A phenylalanine in a surface loop marks one end of the site on this target, an Actinomycetes protein of the polyketide cyclase / dehydrase and lipid transport family. Beside it lie strands rich in aromatic side chains, bordered by charged residues. The binder is an antibody Fv.

Target: MVDSTWICARPAVVAAIVADPANWRRWWPELDLEADELRGDKGVRWTVRPTASGESGSMEIWLEPAFDGVVLHYFLRVDAAGDRPMQRRRQTRLTHFHRRRAKGTFWALADQLDPSRTARIGAPR

Starting design: VH: QVQLVQSGAEVKKPGASVKVSCKASGYPFLATTMNWVRQAPRQGLEWMGMIIPSDGFTRYAQKFKDRVTMTRDTSTSTVYMELSSLRSEDTAVYYCARTSLYREGNFGILYWGQGTLVTVSS VL: DIVMTQTPLSLSVTPGQPASISCRSSESLLNDDGDTYLYWYLHKPGQPPQLLIYLASNRESGVPDRFSGSGSGTDFTLKISRVEAEDVGVYYCMQHLQGRPTFGGGTKVEIK

Predicted complex (target, then binder):
């Protein structure tokens, strides 16, 4: 599953937020995450360890500098933990769930960092 | 195999508009930023703007801000660039171009369409 | 906007000889992550632009090792150790650190 969100904030501001483990526990409470690469202003890579939900794999955020902000690129690659591939129907449901949460999470972050997103007048960057 | 296939050449009169399409295939369409870059005869490359296919947000170069609109259709994996109020100096080859997939921190513009010649003649 | 200045405007090179292209930015391209956001492109006649070098010194996949990029801060160089016929075209530097991406004016490379 992949998604990209434009956030009108400096790369370092976004990077500090995505690198904070307290945010990972809030955003992804069902995922067992271990950061396996911290990339400063470029983002974070995680290993997704097997969980009670049976998901395992990898997750990445890449922060592309763009204009007056960043494009946050989110990558999630998970499958069923165990000796069999996940069934197609379940994989489709998990993809929809994760896509909706990614959009909600990162749009909320974009709103938090740019109050003018809805009003057109807000704090400067 | 990544492909960006653009619509064919266009001839326009001053004051008209042009809409160029760019159909993407061979990669996750929502995973990257799409750019538009043009080159006028005997001139260098000029970045016009970008669109994020995932959420439809756009950013434009100041020079084009009031005349350019970029859109996408996620069901057909296609981006569009429309340039209005055309002038003779808008005669150029227009490229859609995709950012790299970010491995090794590479945010370069890596994959380019074949280009679309737009000729504006009075 | 960051202004990118290339020199020379053109080069005429004997096959097998080296070539060197300079690019200077109006502001530092060094980011807080330790990388320098400078890119080199080759625009061959009849083809779209091709990425050669990313982050100042890294060759893109499939680019011959006769191409090398160097420099830091505001001064950058693309070197071709032995120019071949297929290297003909216009070379551009580009920055992608802040604001809109901006290109240098280009350097045309021709074979004598």

Every structure and outcome here is computed by a model, and none is measured. Binder residues are marked VH or VL, and unmarked residues belong to the target. Numbering runs sequentially along each chain.

## Trial 1: VL R100P

VL R100, in CDR-L3, rests against the target's loop phenylalanine, F67. With proline in its place, the design ranks better and becomes the working design. Proline keeps the F67 contact while the pose shifts, bringing VH T33 and VH T99 against E64 at the expense of some packing elsewhere. A compact, uncharged ring probably suits the aromatic partner, and it may also stiffen the loop.

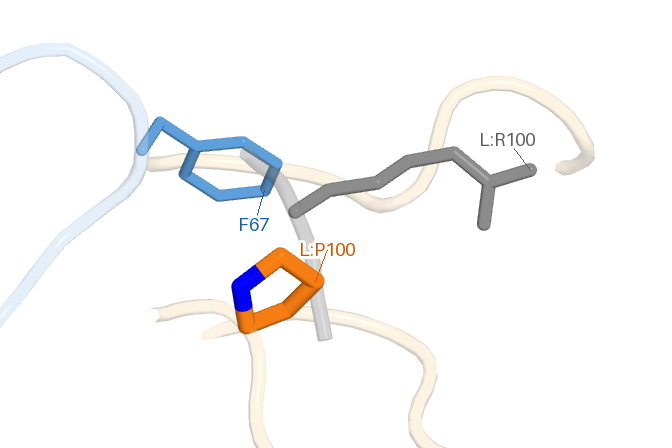
VL R100P beside F67, with the old side chain in gray, the new one in orange and the target in blue. The close-ups each come from a single predicted structure, whose polar contacts are dashed; only those that persist from model to model count as bonds in the text.

## Trial 2: VL D32S

In CDR-L1, VL D32 hydrogen-bonds to the backbone of D41, which puts two negative charges close together. Serine ranks worse and is not kept. It forms its own hydrogen bond with D41, but VH T33 and VH T99 lose theirs to E64. In this pose, those losses may outweigh the relief of charge repulsion.

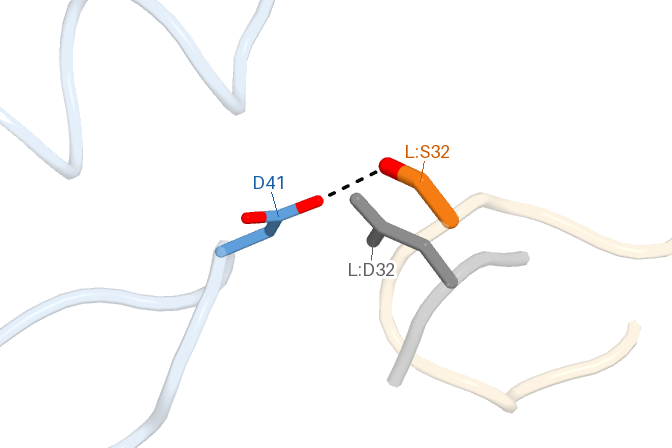
VL D32S near target D41, with the old binder laid onto the new pose.

## Trial 3: VH S54E/R103Y

VH S54 in CDR-H2 lies against S4, while VH R103 in CDR-H3 forms a salt bridge with E60 near the like-charged R77. The pair of edits ranks far worse and is dropped. No reliable pose emerges, so contacts cannot explain the result. Crowding by the glutamate and loss of the salt bridge are both plausible.

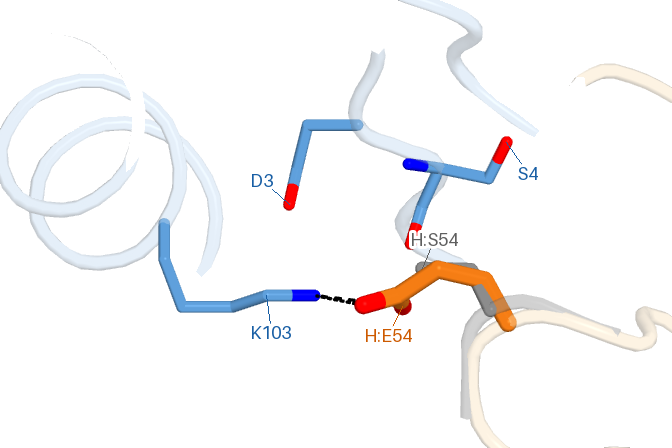
VH S54E with target D3, S4 and K103.

## Trial 4: VH R103Y and VL G99L

The same tyrosine replaces the arginine that pairs with E60, this time alongside an edit to VL G99, which only grazes P65, A66 and F67. Again the variant ranks far worse, and the working design stands. The model cannot place this binder with confidence either. Suspicion falls on the shared VH R103Y, but it is not tested alone, and leucine could also strain a loop built around glycine.

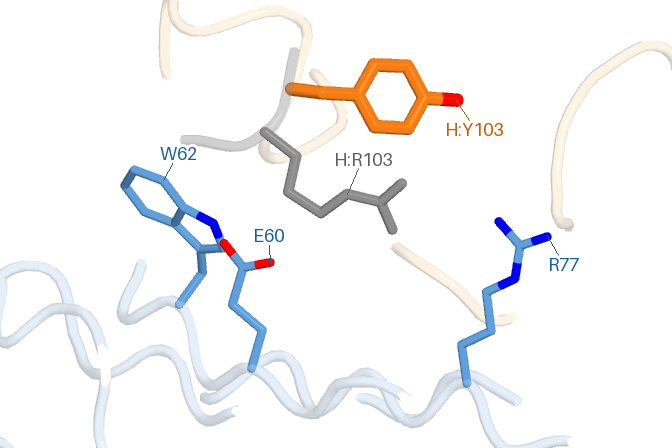
VH R103Y with target E60, W62 and R77.

## Trial 5: VH I52V and VL D35K

VH I52 sits among S4, W6 and V71 on the target's strands, and VL D35 in CDR-L1 makes a salt bridge with R39. This combination ranks worse and is set aside. Valine no longer reaches W6, and lysine gives up the salt bridge for faint contact with E37 and W62. VH Y102 also loses its packing. Either the shorter hydrophobic side chain or the reversed charge could be responsible.

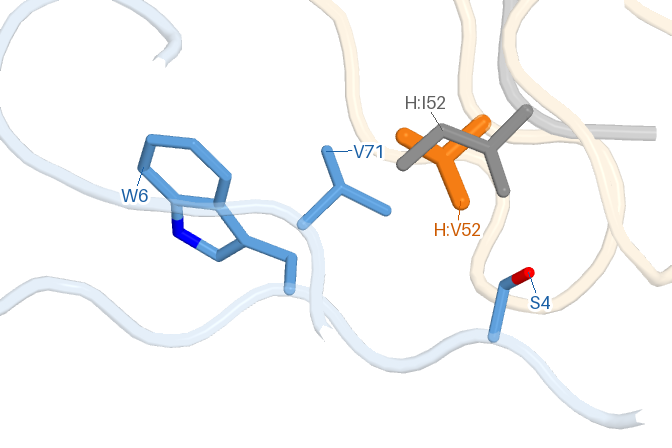
VH I52V among target S4, W6 and V71.

## Trial 6: VH F57S/R59N

Both edits fall in CDR-H2, where VH F57 leans on W6 and VH R59 touches F67 while pairing with D68. The result ranks worse, so neither is carried forward. Serine only brushes W6 and I121, and asparagine keeps F67 without the salt bridge. Lost aromatic packing, lost charge pairing or both probably account for the drop.

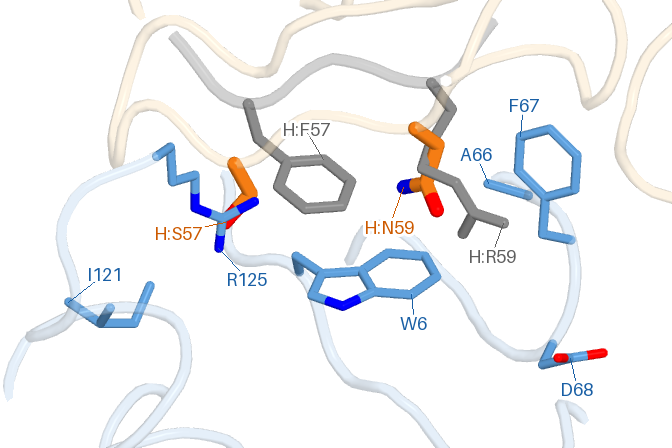
VH F57S/R59N with target residues including W6, F67, D68 and I121.

## Trial 7: VL Y37R

The CDR-L1 tyrosine VL Y37 lies along K42. Arginine here ranks worse, and the tyrosine stays. The new side chain makes only glancing contact with K42 and P65. The likely cost is trading a flat packing surface for a positive charge beside a lysine.

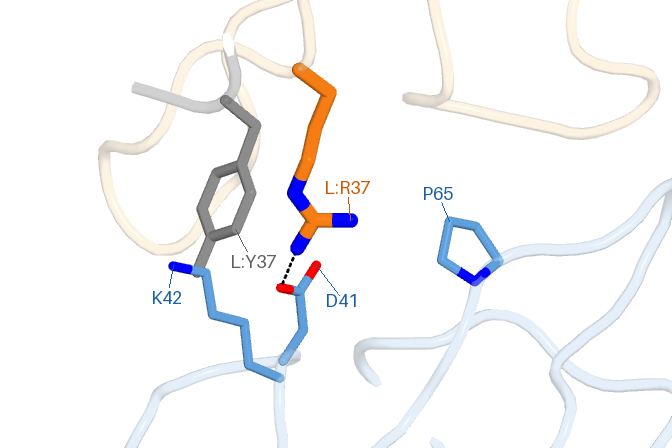
VL Y37R near target D41, K42 and P65.

## Trial 8: VH Y102P and VL H96K

VH Y102 in CDR-H3 contacts R39, K42 and W62. VL H96 in CDR-L3 rests on E64 and has a backbone hydrogen bond to K42. Together the edits rank far better, and both enter the working design.

The pose shifts, with proline settling against W62, H73 and F75 and lysine forming a salt bridge with E64. VH G105 gains a backbone hydrogen bond to K42, while VH T33 lets go of E64. Proline often packs well on aromatic rings and lysine complements glutamate, so either edit could drive the gain.

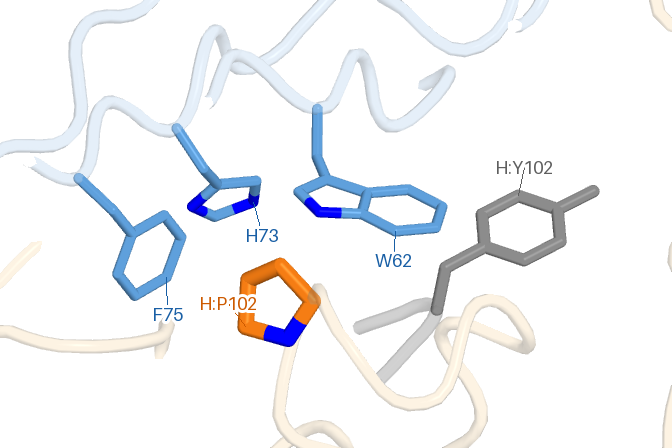
VH Y102P with target W62, H73 and F75, the old binder laid onto the new pose.

## Trial 9: VH G56L and VL D35N

VH G56 in CDR-H2 has no consistent contact with the target, whereas VL D35 now lies against K42 in a salt bridge. The variant ranks far worse and is discarded. Leucine finds no stable partner, asparagine scarcely reaches K42, and the VH G105 hydrogen bond to K42 disappears. Removing the negative charge is a likely cause, consistent with trial 5, although CDR-H2 may also need its glycine to keep its shape.

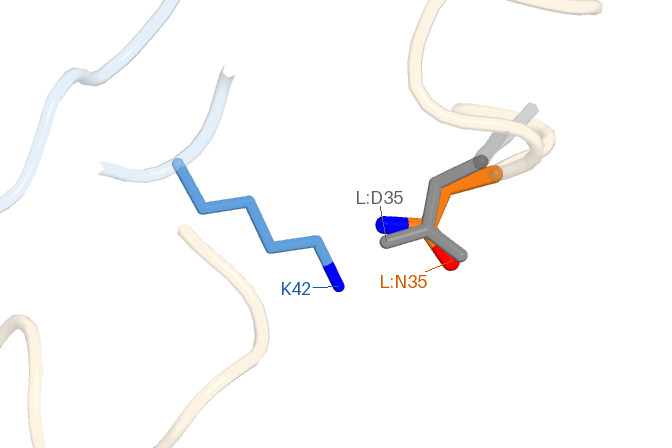
VL D35N beside target K42.

## Trial 10: VH R59K and VL D32S

VH R59 spans W6 and F67 and pairs with D68, while VL D32 still sits near the like-charged D41. The pair ranks better and joins the working design. Lysine keeps both aromatic contacts without the D68 salt bridge, and serine hydrogen-bonds to D41.

VL D32S alone ranks worse in trial 2, but the pose has since moved and the aspartate no longer has a hydrogen bond to give up. Relieving the repulsion may therefore pay off here, though its effect cannot be separated from that of VH R59K.

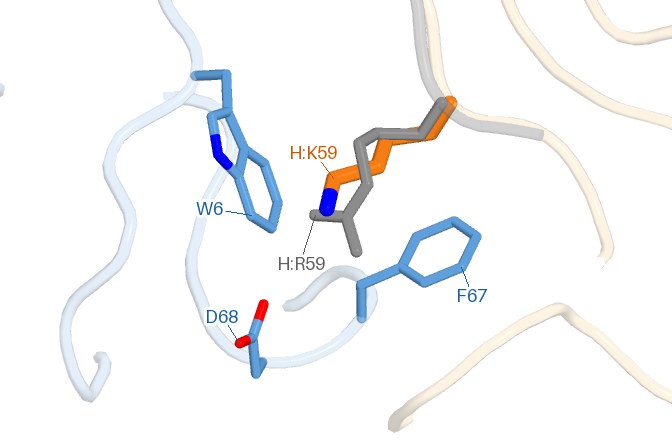
VH R59K with target W6, F67 and D68.

## Trial 11: VH S54G and VL Q98Y

VH S54 hydrogen-bonds to the backbone of S4, and VL Q98 in CDR-L3 just skims F67. Changing both ranks worse, leaving the working design as it is. Glycine makes only light contact with D3 and K103, and tyrosine engages F67 no more than glutamine does. Hydrogen bonds from VH D55 to W107 and from VL G99 to F67 also go. The missing serine hydroxyl seems the likelier cause.

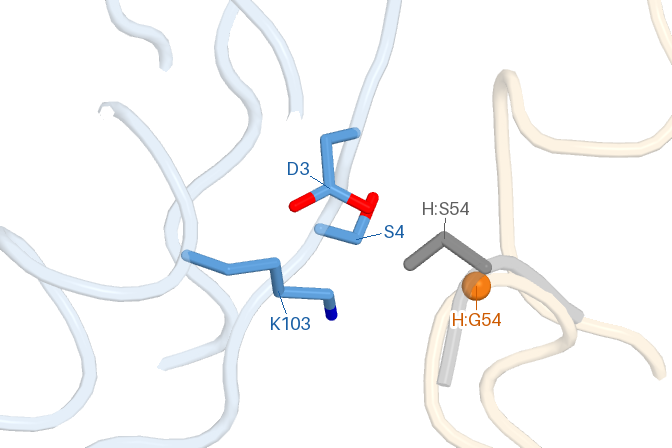
VH S54G with target D3, S4 and K103.

## Trial 12: VL Q98Y

Here the glutamine at the fringe of F67 is replaced on its own. The ranking is essentially unchanged, and the edit is not adopted. Tyrosine remains marginal to the interface, which suggests that the drop in trial 11 comes mainly from VH S54G.

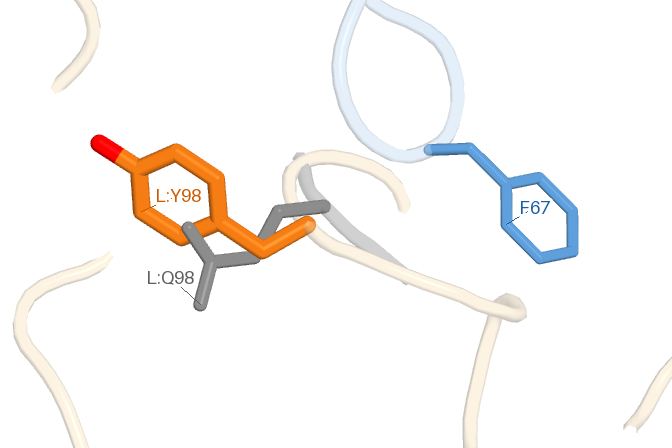
VL Q98Y beside target F67.

## Trial 13: VH F107G and VL G99M

VH F107 in CDR-H3 covers W62, L63, E64 and P65, and VL G99 shares a backbone-to-backbone hydrogen bond with F67. This variant ranks far worse and is rejected. Glycine retains only a trace of contact with W62, while methionine lies against A66 and F67 without the hydrogen bond. Removing a central aromatic ring probably leaves a gap, but the VL edit may contribute too.

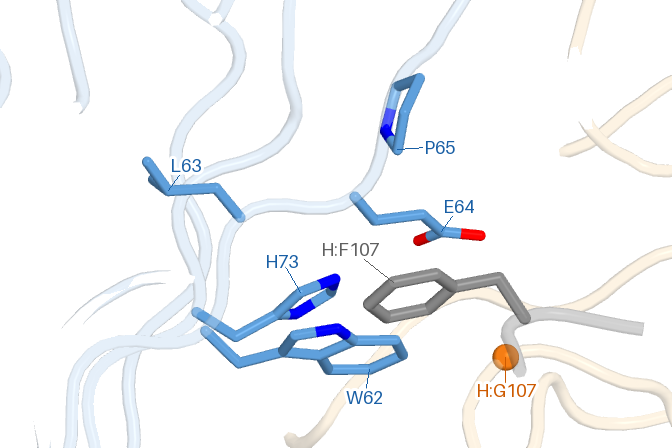
VH F107G with target W62, L63, E64, P65 and H73.

## Trial 14: VL S32W/Y37I

VL S32 hydrogen-bonds to D41, and VL Y37 now rests on P65. With both replaced, the design ranks far worse, and neither edit is kept. Tryptophan spreads over R10, P11 and D41, but isoleucine has no lasting contact. K42 also loses its hydrogen bond with VH G105 and its packing with VL D35. The bulky indole, the missing tyrosine or both may unsettle the contacts around K42.

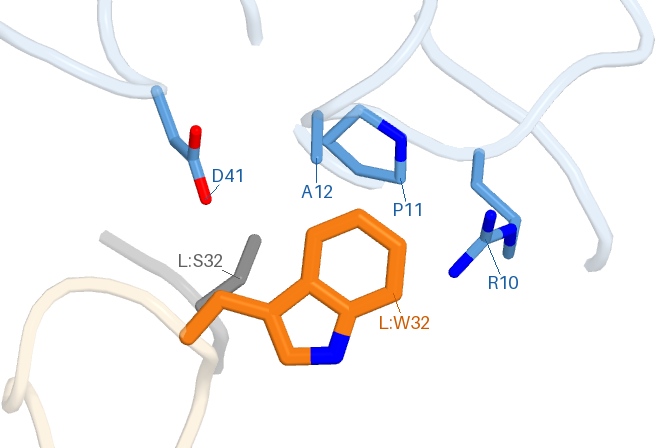
VL S32W with target R10, P11, A12 and D41.

## What the target wants

The best design overall is the working design from trial 10, carrying VH R59K/Y102P and VL D32S/H96K/R100P. It ranks far better than the start, and its interface is predicted with confidence.

Final design: VH: QVQLVQSGAEVKKPGASVKVSCKASGYPFLATTMNWVRQAPRQGLEWMGMIIPSDGFTKYAQKFKDRVTMTRDTSTSTVYMELSSLRSEDTAVYYCARTSLPREGNFGILYWGQGTLVTVSS VL: DIVMTQTPLSLSVTPGQPASISCRSSESLLNSDGDTYLYWYLHKPGQPPQLLIYLASNRESGVPDRFSGSGSGTDFTLKISRVEAEDVGVYYCMQKLQGPPTFGGGTKVEIK

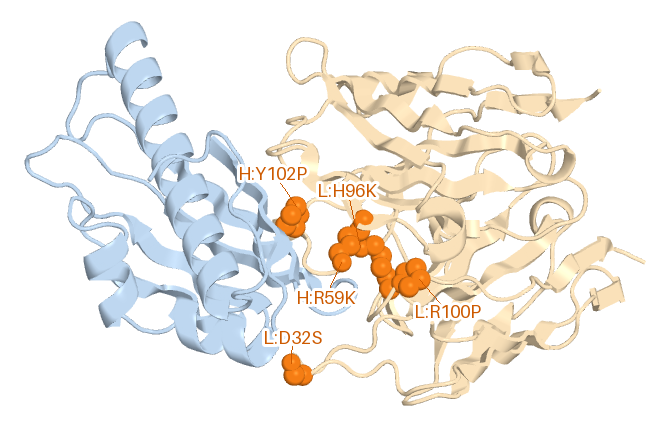
The whole final complex, with the target in pale blue, the binder in pale orange and the side chains that differ from the start as orange spheres.

The predictions favor rings and hydrophobic side chains against the target's aromatics. VH P102 and VH F107 cover the surface around W62, VH I52 and VH F57 meet W6, and VL P100 meets F67. The long side chain of VH K59 reaches both W6 and F67, and VL Y37 supplies a ring for P65.

Around this core they favor complementary charges: VL K96 for E64, VH R103 for E60, VL D35 for K42 and VH D55 for K103. Small hydrogen-bonding side chains fit at VH S54 and, in the final pose, at VL S32, while VL G99 and VH G105 bond through their backbones.

The predictions argue against shrinking the hydrophobic contacts, removing the charge at VL D35 or VH R103, adding positive charge beside K42, and putting bulky residues at VH G56, VL S32 or VL G99. Most of these cautions rest on paired edits, so each is less certain for a single position.